Designing a minibinder against a Chitinophagaceae hemerythrin domain-containing protein

A tryptophan on one of the target's helices is the landmark of this site, with leucines, histidines and arginines close by. The target is a hemerythrin domain-containing protein from Chitinophagaceae, possibly just one domain of it, and the binder is a 78-residue minibinder. The structures here are all modelled, so read every effect on binding as a prediction.

Target sequence: MNEEKKPIKRSKELTPLSKEHHEGLLFGWKIKQGLKNGTDHALIARYIQWFWDNDLQMHFRKEEAILAPHLSGGNEWVQRMFADHAAIKVLVEQCAKTIDENSFIKLADAVHDHIRFEERILFPYAEKEIPAETLAAMFEELNKIDKKATWEDEFWMRK

Starting binder: SREGREAALDFLDDMLESDEPEFRAHRKQLKEIYDAIASGDPAAKQLIIDLVKEVSGGKGSSTYKLMRPIEQDIVYNN

Each candidate changes binder residues in the current lead, initially the starting binder, and is compared with that lead.

The first candidate changes phenylalanine 11 to leucine, aspartate 14 to glutamate, glutamate 20 to aspartate and lysine 65 to glutamine. Phe11 lies against target Leu25, Leu26 and Trp29, Asp14 pairs with target Arg116 and Arg120, Glu20 hydrogen-bonds to target His22, and Lys65 pairs with target Glu23. Computed binding goes down sharply. Glu14 makes neither salt bridge and the other three only graze the target, so the damage is probably shared.

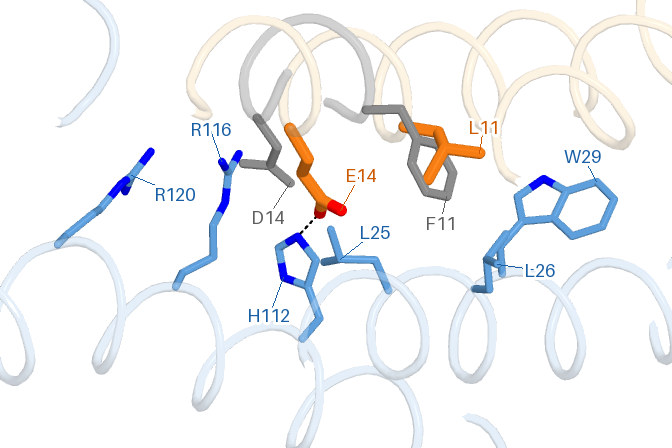
Aspartate 14 to glutamate and phenylalanine 11 to leucine near target Leu25, Trp29 and Arg116, with old side chains gray, new ones orange and target residues blue. Throughout, dashed lines are the polar contacts of just the one model drawn; only those that persist from model to model count as bonds in the text.

Glutamate 3 to aspartate shortens a helix 1 residue with no lasting target contact. This ranks lower. Asp3 has no steady partner either, so the contacts don't explain the drop.

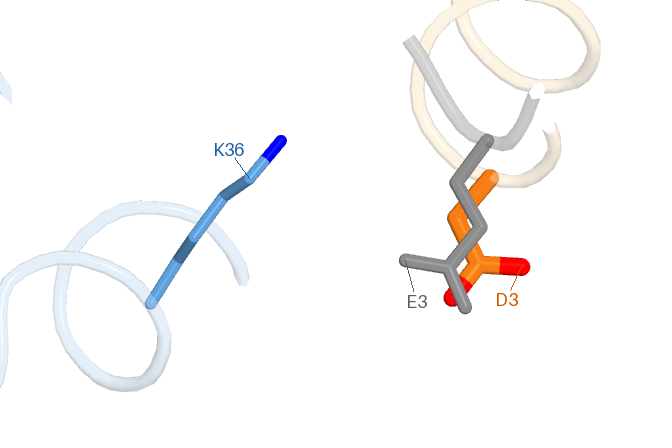
Glutamate 3 to aspartate, with target Lys36.

Aspartate 14 to tyrosine replaces the helix 1 acid that touches target Leu25 and pairs with both arginines. The modelled interaction gets stronger, making this the current lead. Tyr14 hydrogen-bonds to target His22 and rests against His22, Leu25 and Arg116. Covering that patch apparently outweighs the lost salt bridges.

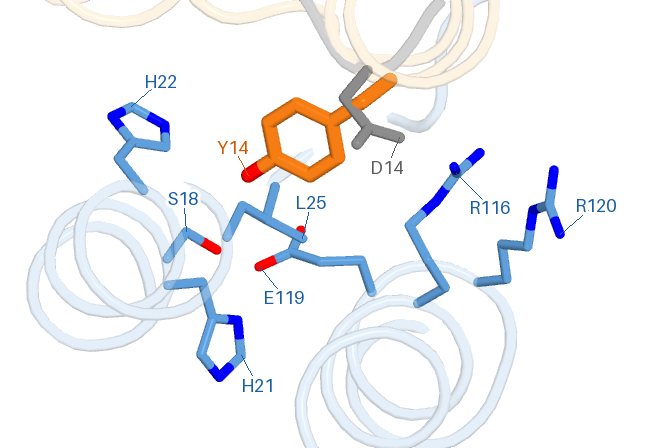
Aspartate 14 to tyrosine, with target His22, Leu25, Arg116 and Arg120.

Next come tyrosine 14 to tryptophan, leucine 16 to aspartate, aspartate 19 to tryptophan and proline 69 to leucine. Tyr14 covers target His22, Leu16 grazes target Pro7, Asp19 holds the target loop from Ile8 to Arg10, and Pro69 meets target Leu26 and Trp29. The calculation strongly disfavors the set. No reliable bound arrangement emerges, so crowding by the larger side chains is only a guess.

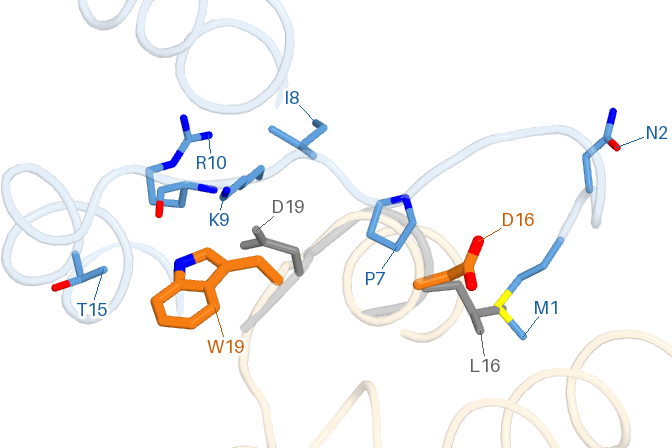
Aspartate 19 to tryptophan and leucine 16 to aspartate, with target Pro7, Ile8, Lys9 and Arg10.

Proline 69 to alanine alters the helix 4 residue facing target Leu26 and Trp29. Computed binding goes up, and Ala69 joins Tyr14 in the current lead. Alanine keeps the Trp29 contact, while binder Lys65 and Asp73 settle against target Leu26 and Trp29, respectively. A small, helix-friendly residue probably lets this helix seat better.

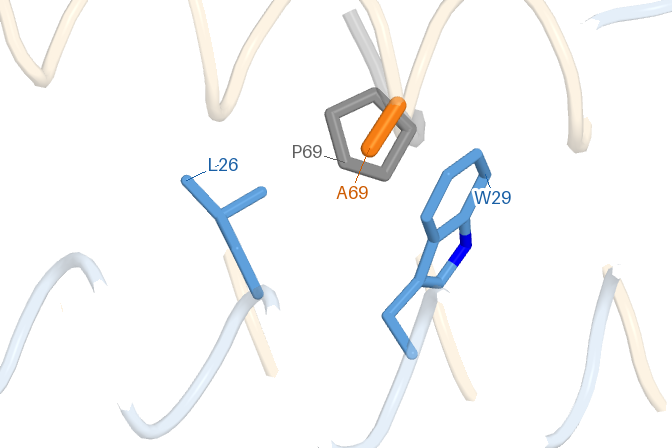
Proline 69 to alanine, with target Leu26 and Trp29.

Another candidate combines glutamate 17 to leucine, lysine 65 to threonine, alanine 69 to valine and aspartate 73 to glutamate. Glu17 links to target Ile8, Arg116 and Arg120, Lys65 to target Glu23, and Asp73 to target Gln33 and Trp29, which Ala69 also touches. It ranks far lower. Val69 and Glu73 still reach Trp29, but Leu17 just rests on Ile8 and Thr65 skims target Leu26. The missing salt bridges likely contribute.

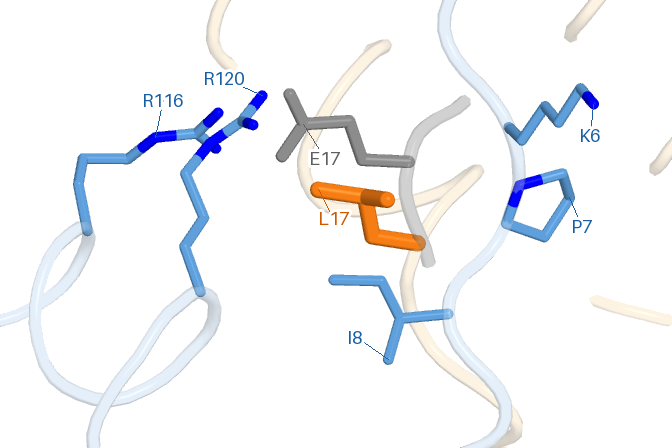
Glutamate 17 to leucine, with target Ile8, Arg116 and Arg120.

Now take aspartate 10 to threonine, phenylalanine 11 to glutamate, aspartate 19 to leucine and lysine 65 to arginine. Asp10 engages target His112 and Arg116, Phe11 target Leu25 and Trp29, Asp19 target Ile8 and Lys9, and Lys65 target Glu23 and Leu26. The modelled interaction gets much weaker. The binder cannot be placed with confidence, though a charge facing the hydrophobic patch is one plausible cause.

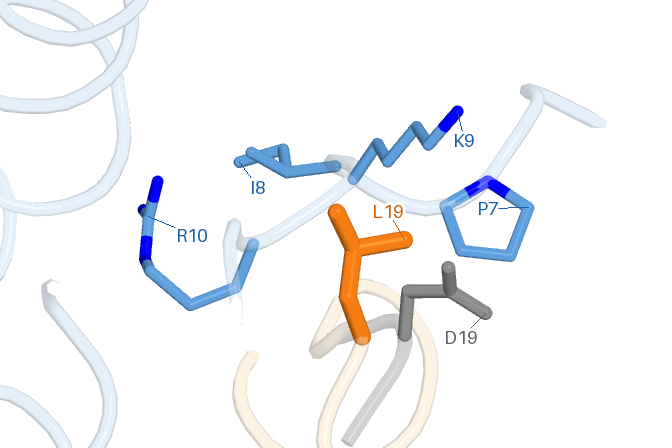
Aspartate 19 to leucine, overlaid on the earlier design's pose, with target Pro7, Ile8, Lys9 and Arg10.

Glutamate 3 to aspartate returns with phenylalanine 11 to aspartate, aspartate 19 to asparagine and phenylalanine 23 to tyrosine. Glu3 grazes target Lys36, Phe11 covers target Leu25 and Trp29, Asp19 holds target Ile8 and Lys9, and Phe23 leans on target His22. Computed binding goes down. The new residues make glancing contact at most, and binder Asp10 and Asp13 lose their salt bridges to target Arg116, suggesting a generally looser fit.

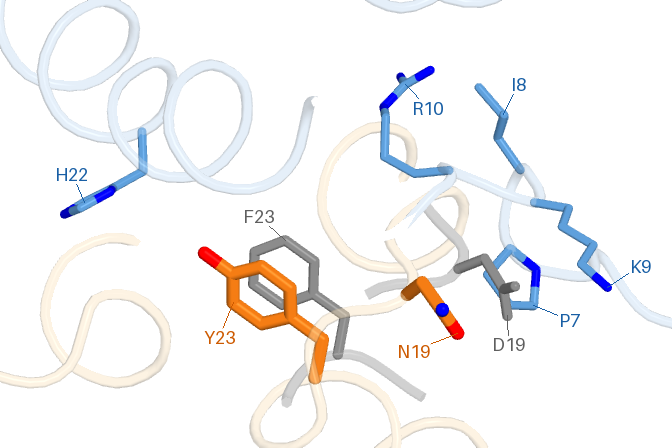
Aspartate 19 to asparagine and phenylalanine 23 to tyrosine, with target Pro7, Arg10 and His22.

Asparagine 77 to aspartate puts a charge on a tail residue that hydrogen-bonds to target Gln33. The ranking hardly moves, and the current lead stays. Asp77 finds no steady partner, so that bond seems dispensable.

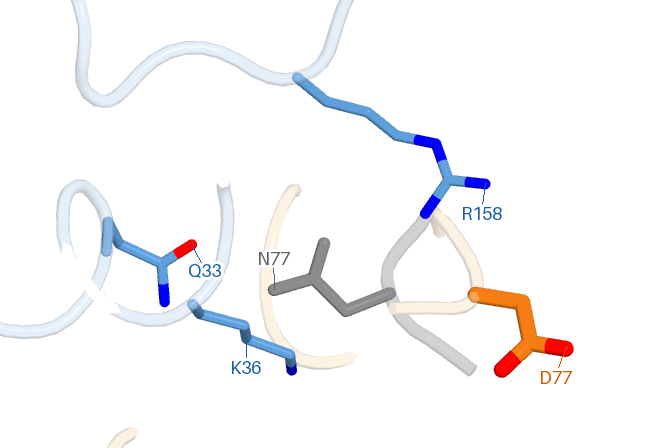
Asparagine 77 to aspartate, with target Gln33, Lys36 and Arg158.

Tyrosine 14 to arginine replaces the ring lying on target His22, Leu25 and Arg116. Computed binding is about level, and Tyr14 remains. Arg14 keeps the Leu25 contact and forms a salt bridge with target Glu119, apparently an even trade.

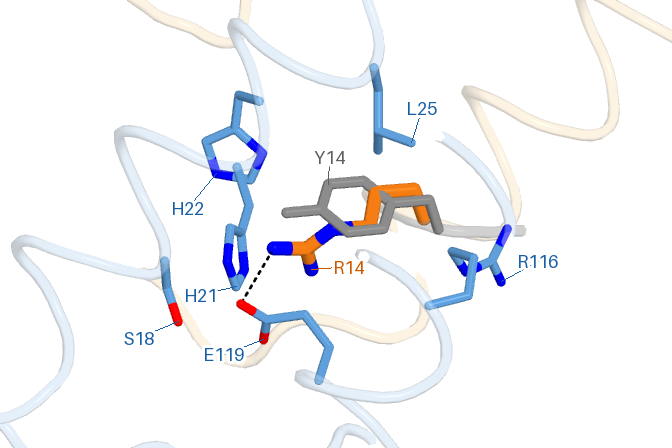
Tyrosine 14 to arginine, with target His22, Leu25, Arg116 and Glu119.

Aspartate 10 to tryptophan swaps out an acid bonded to target His112 and Arg116. The calculation shows no clear preference, so Asp10 stays. Trp10 spreads over both residues and target Leu25, and that packing may offset the lost polar bonds.

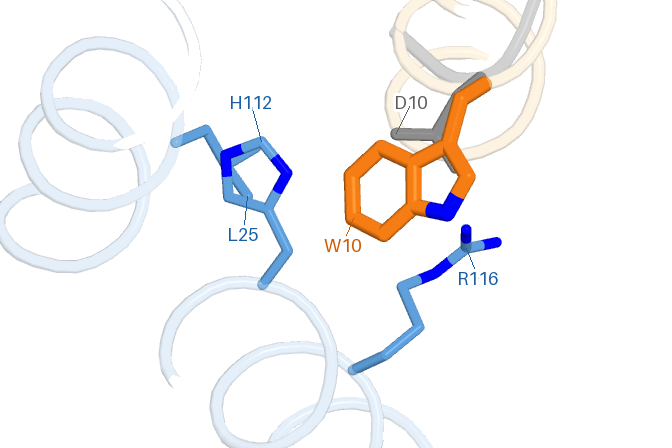
Aspartate 10 to tryptophan, with target Leu25, His112 and Arg116.

The next set is tyrosine 14 to histidine, arginine 24 to methionine, leucine 66 to phenylalanine and asparagine 77 to aspartate. Tyr14 covers target His22, Leu25 and Arg116, Arg24 has no steady partner, Leu66 touches target Leu26, and Asn77 bonds to target Gln33. This ranks higher, and all four enter the current lead.

His14 keeps the hydrogen bond to His22, Met24 reaches target Pro7, Phe66 spans target His22, Leu25 and Leu26, and Asp77 now pairs with target Lys36. Broader nonpolar contact is a reasonable explanation, but no single change can take the credit.

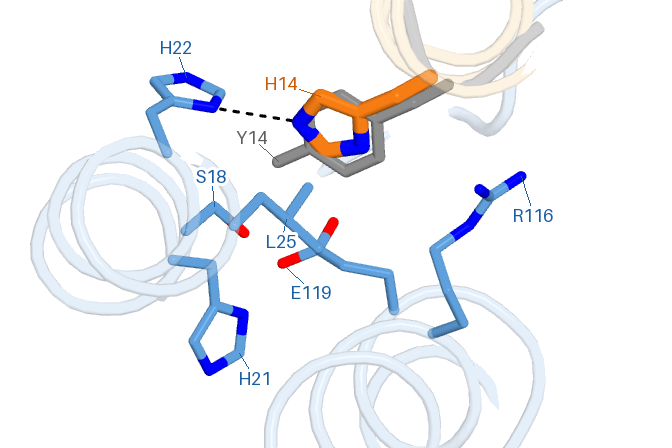
Tyrosine 14 to histidine, with target His22, Leu25 and Arg116.

Alanine 69 to lysine lengthens the side chain that sits against target Trp29. Computed binding goes down steeply. Lys69 still touches the ring, but binder Asp73 no longer packs against it, and binder Phe66 leaves target Leu25. The long, charged chain probably disturbs how helix 4 sits.

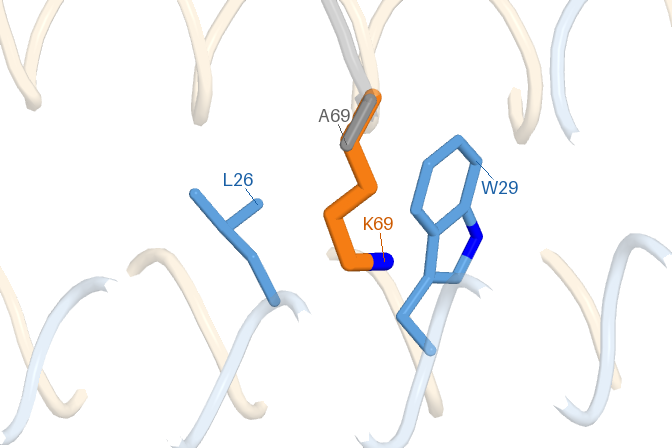
Alanine 69 to lysine, with target Leu26 and Trp29.

Leucine 16 to methionine varies a residue that brushes target Pro7. The modelled interaction is essentially unchanged, and Leu16 stays. Methionine makes the same faint contact, as might be expected at the interface edge.

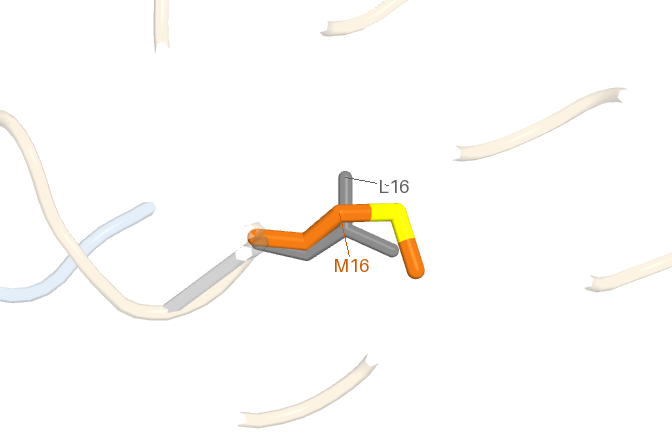
Leucine 16 to methionine, with no target residue near enough to draw.

Tyrosine 76 to aspartate alters a tail residue that skims target Arg158. It ranks about equally and is not kept. Asp76 also only skims the arginine, which suggests the opposite charges are not positioned to pair.

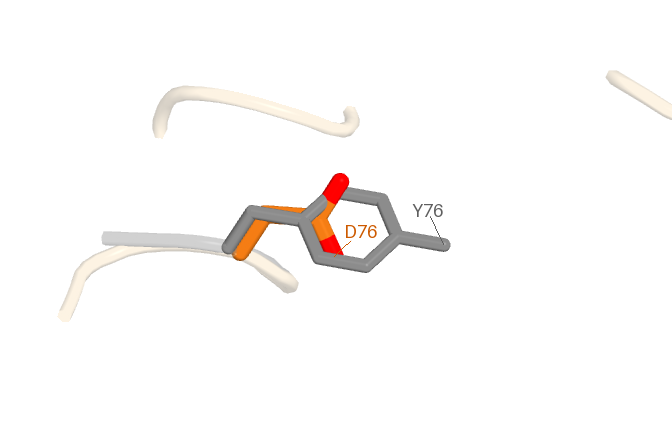
Tyrosine 76 to aspartate, with no target residue in drawing range.

Histidine 14 to phenylalanine comes with glutamate 17 to tyrosine, alanine 69 to phenylalanine and aspartate 77 to tryptophan. His14 bonds to target His22, Glu17 to target Arg116 and Arg120, and Asp77 to target Lys36, while Ala69 touches target Trp29. The combination is heavily disfavored by the calculation. Every new ring finds target surface, with Phe69 reaching as far as target Trp156 and Met157, but those polar bonds vanish and binder Gln72 comes off Trp29. The added packing apparently cannot compensate.

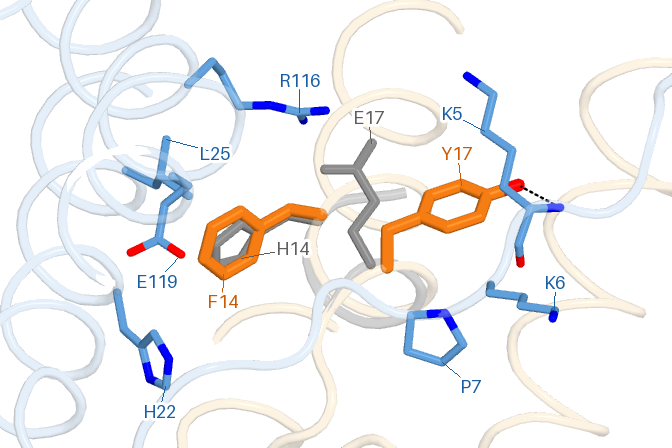
Glutamate 17 to tyrosine and histidine 14 to phenylalanine, with target Lys5, Lys6, His22 and Leu25.

Methionine 24 to valine shortens the helix 2 residue resting on target Pro7. Computed binding holds roughly steady, and Met24 stays. Val24 loses the contact, implying that it contributes little.

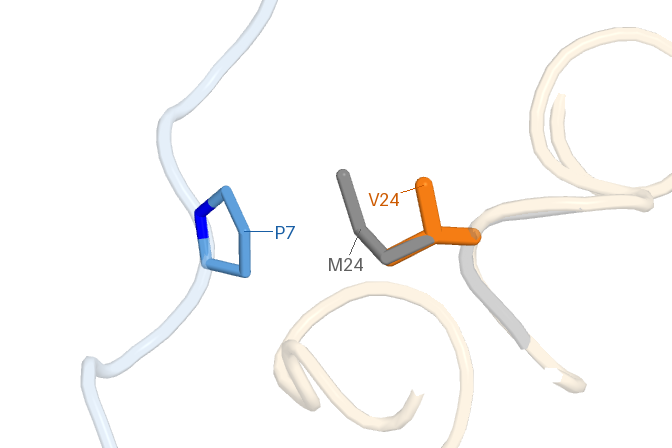
Methionine 24 to valine, with target Pro7.

Lysine 31 to methionine removes a helix 2 charge that has no regular target partner. The rank is much the same, so Lys31 remains. Met31 merely brushes the target's Glu3, probably too lightly to matter.

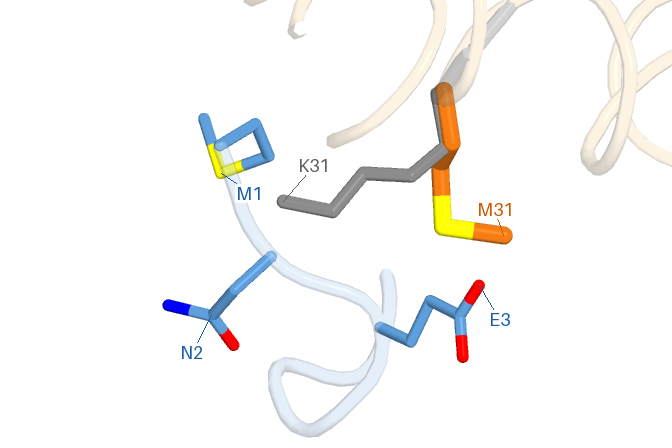
Lysine 31 to methionine, with target Met1, Asn2 and Glu3.

The best design overall carries aspartate 14 to histidine, arginine 24 to methionine, leucine 66 to phenylalanine, proline 69 to alanine and asparagine 77 to aspartate. It ranks far higher than the start, and its interface is predicted with confidence.

Final binder: SREGREAALDFLDHMLESDEPEFMAHRKQLKEIYDAIASGDPAAKQLIIDLVKEVSGGKGSSTYKFMRAIEQDIVYDN

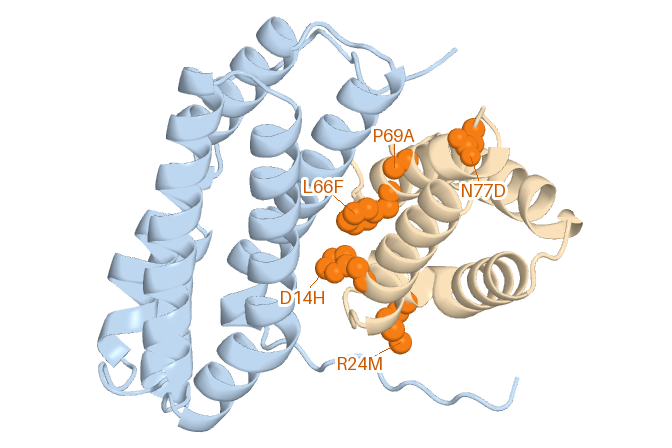
The whole final complex, with the target pale blue, the binder pale orange and side chains that differ from the start as orange spheres.

For this target, the predictions favor a hydrophobic center over its Leu25, Leu26 and Trp29, supplied by binder Phe11, Phe66 and Ala69, with binder Gln72 and Asp73 also meeting the tryptophan. The clearest evidence concerns binder positions 69 and 14. Alanine is preferred at 69 over proline or lysine. Position 14 suits a ring that hydrogen-bonds to target His22, although an arginine reaching target Glu119 does about as well as tyrosine.

Around that center, the predictions favor complementary charges: binder Asp10, Asp13 and Glu17 facing the target's Arg116 and Arg120 patch, and binder Lys65 facing target Glu23. Position 10 also accepts tryptophan, and positions 16, 24, 31, 76 and 77 tolerate the single changes tried. The calculations argue against bulk at 69, a smaller or acidic residue at 11, and giving up the salt bridges at 17 and 65, though apart from lysine at 69, those warnings rest on candidates with several changes at once.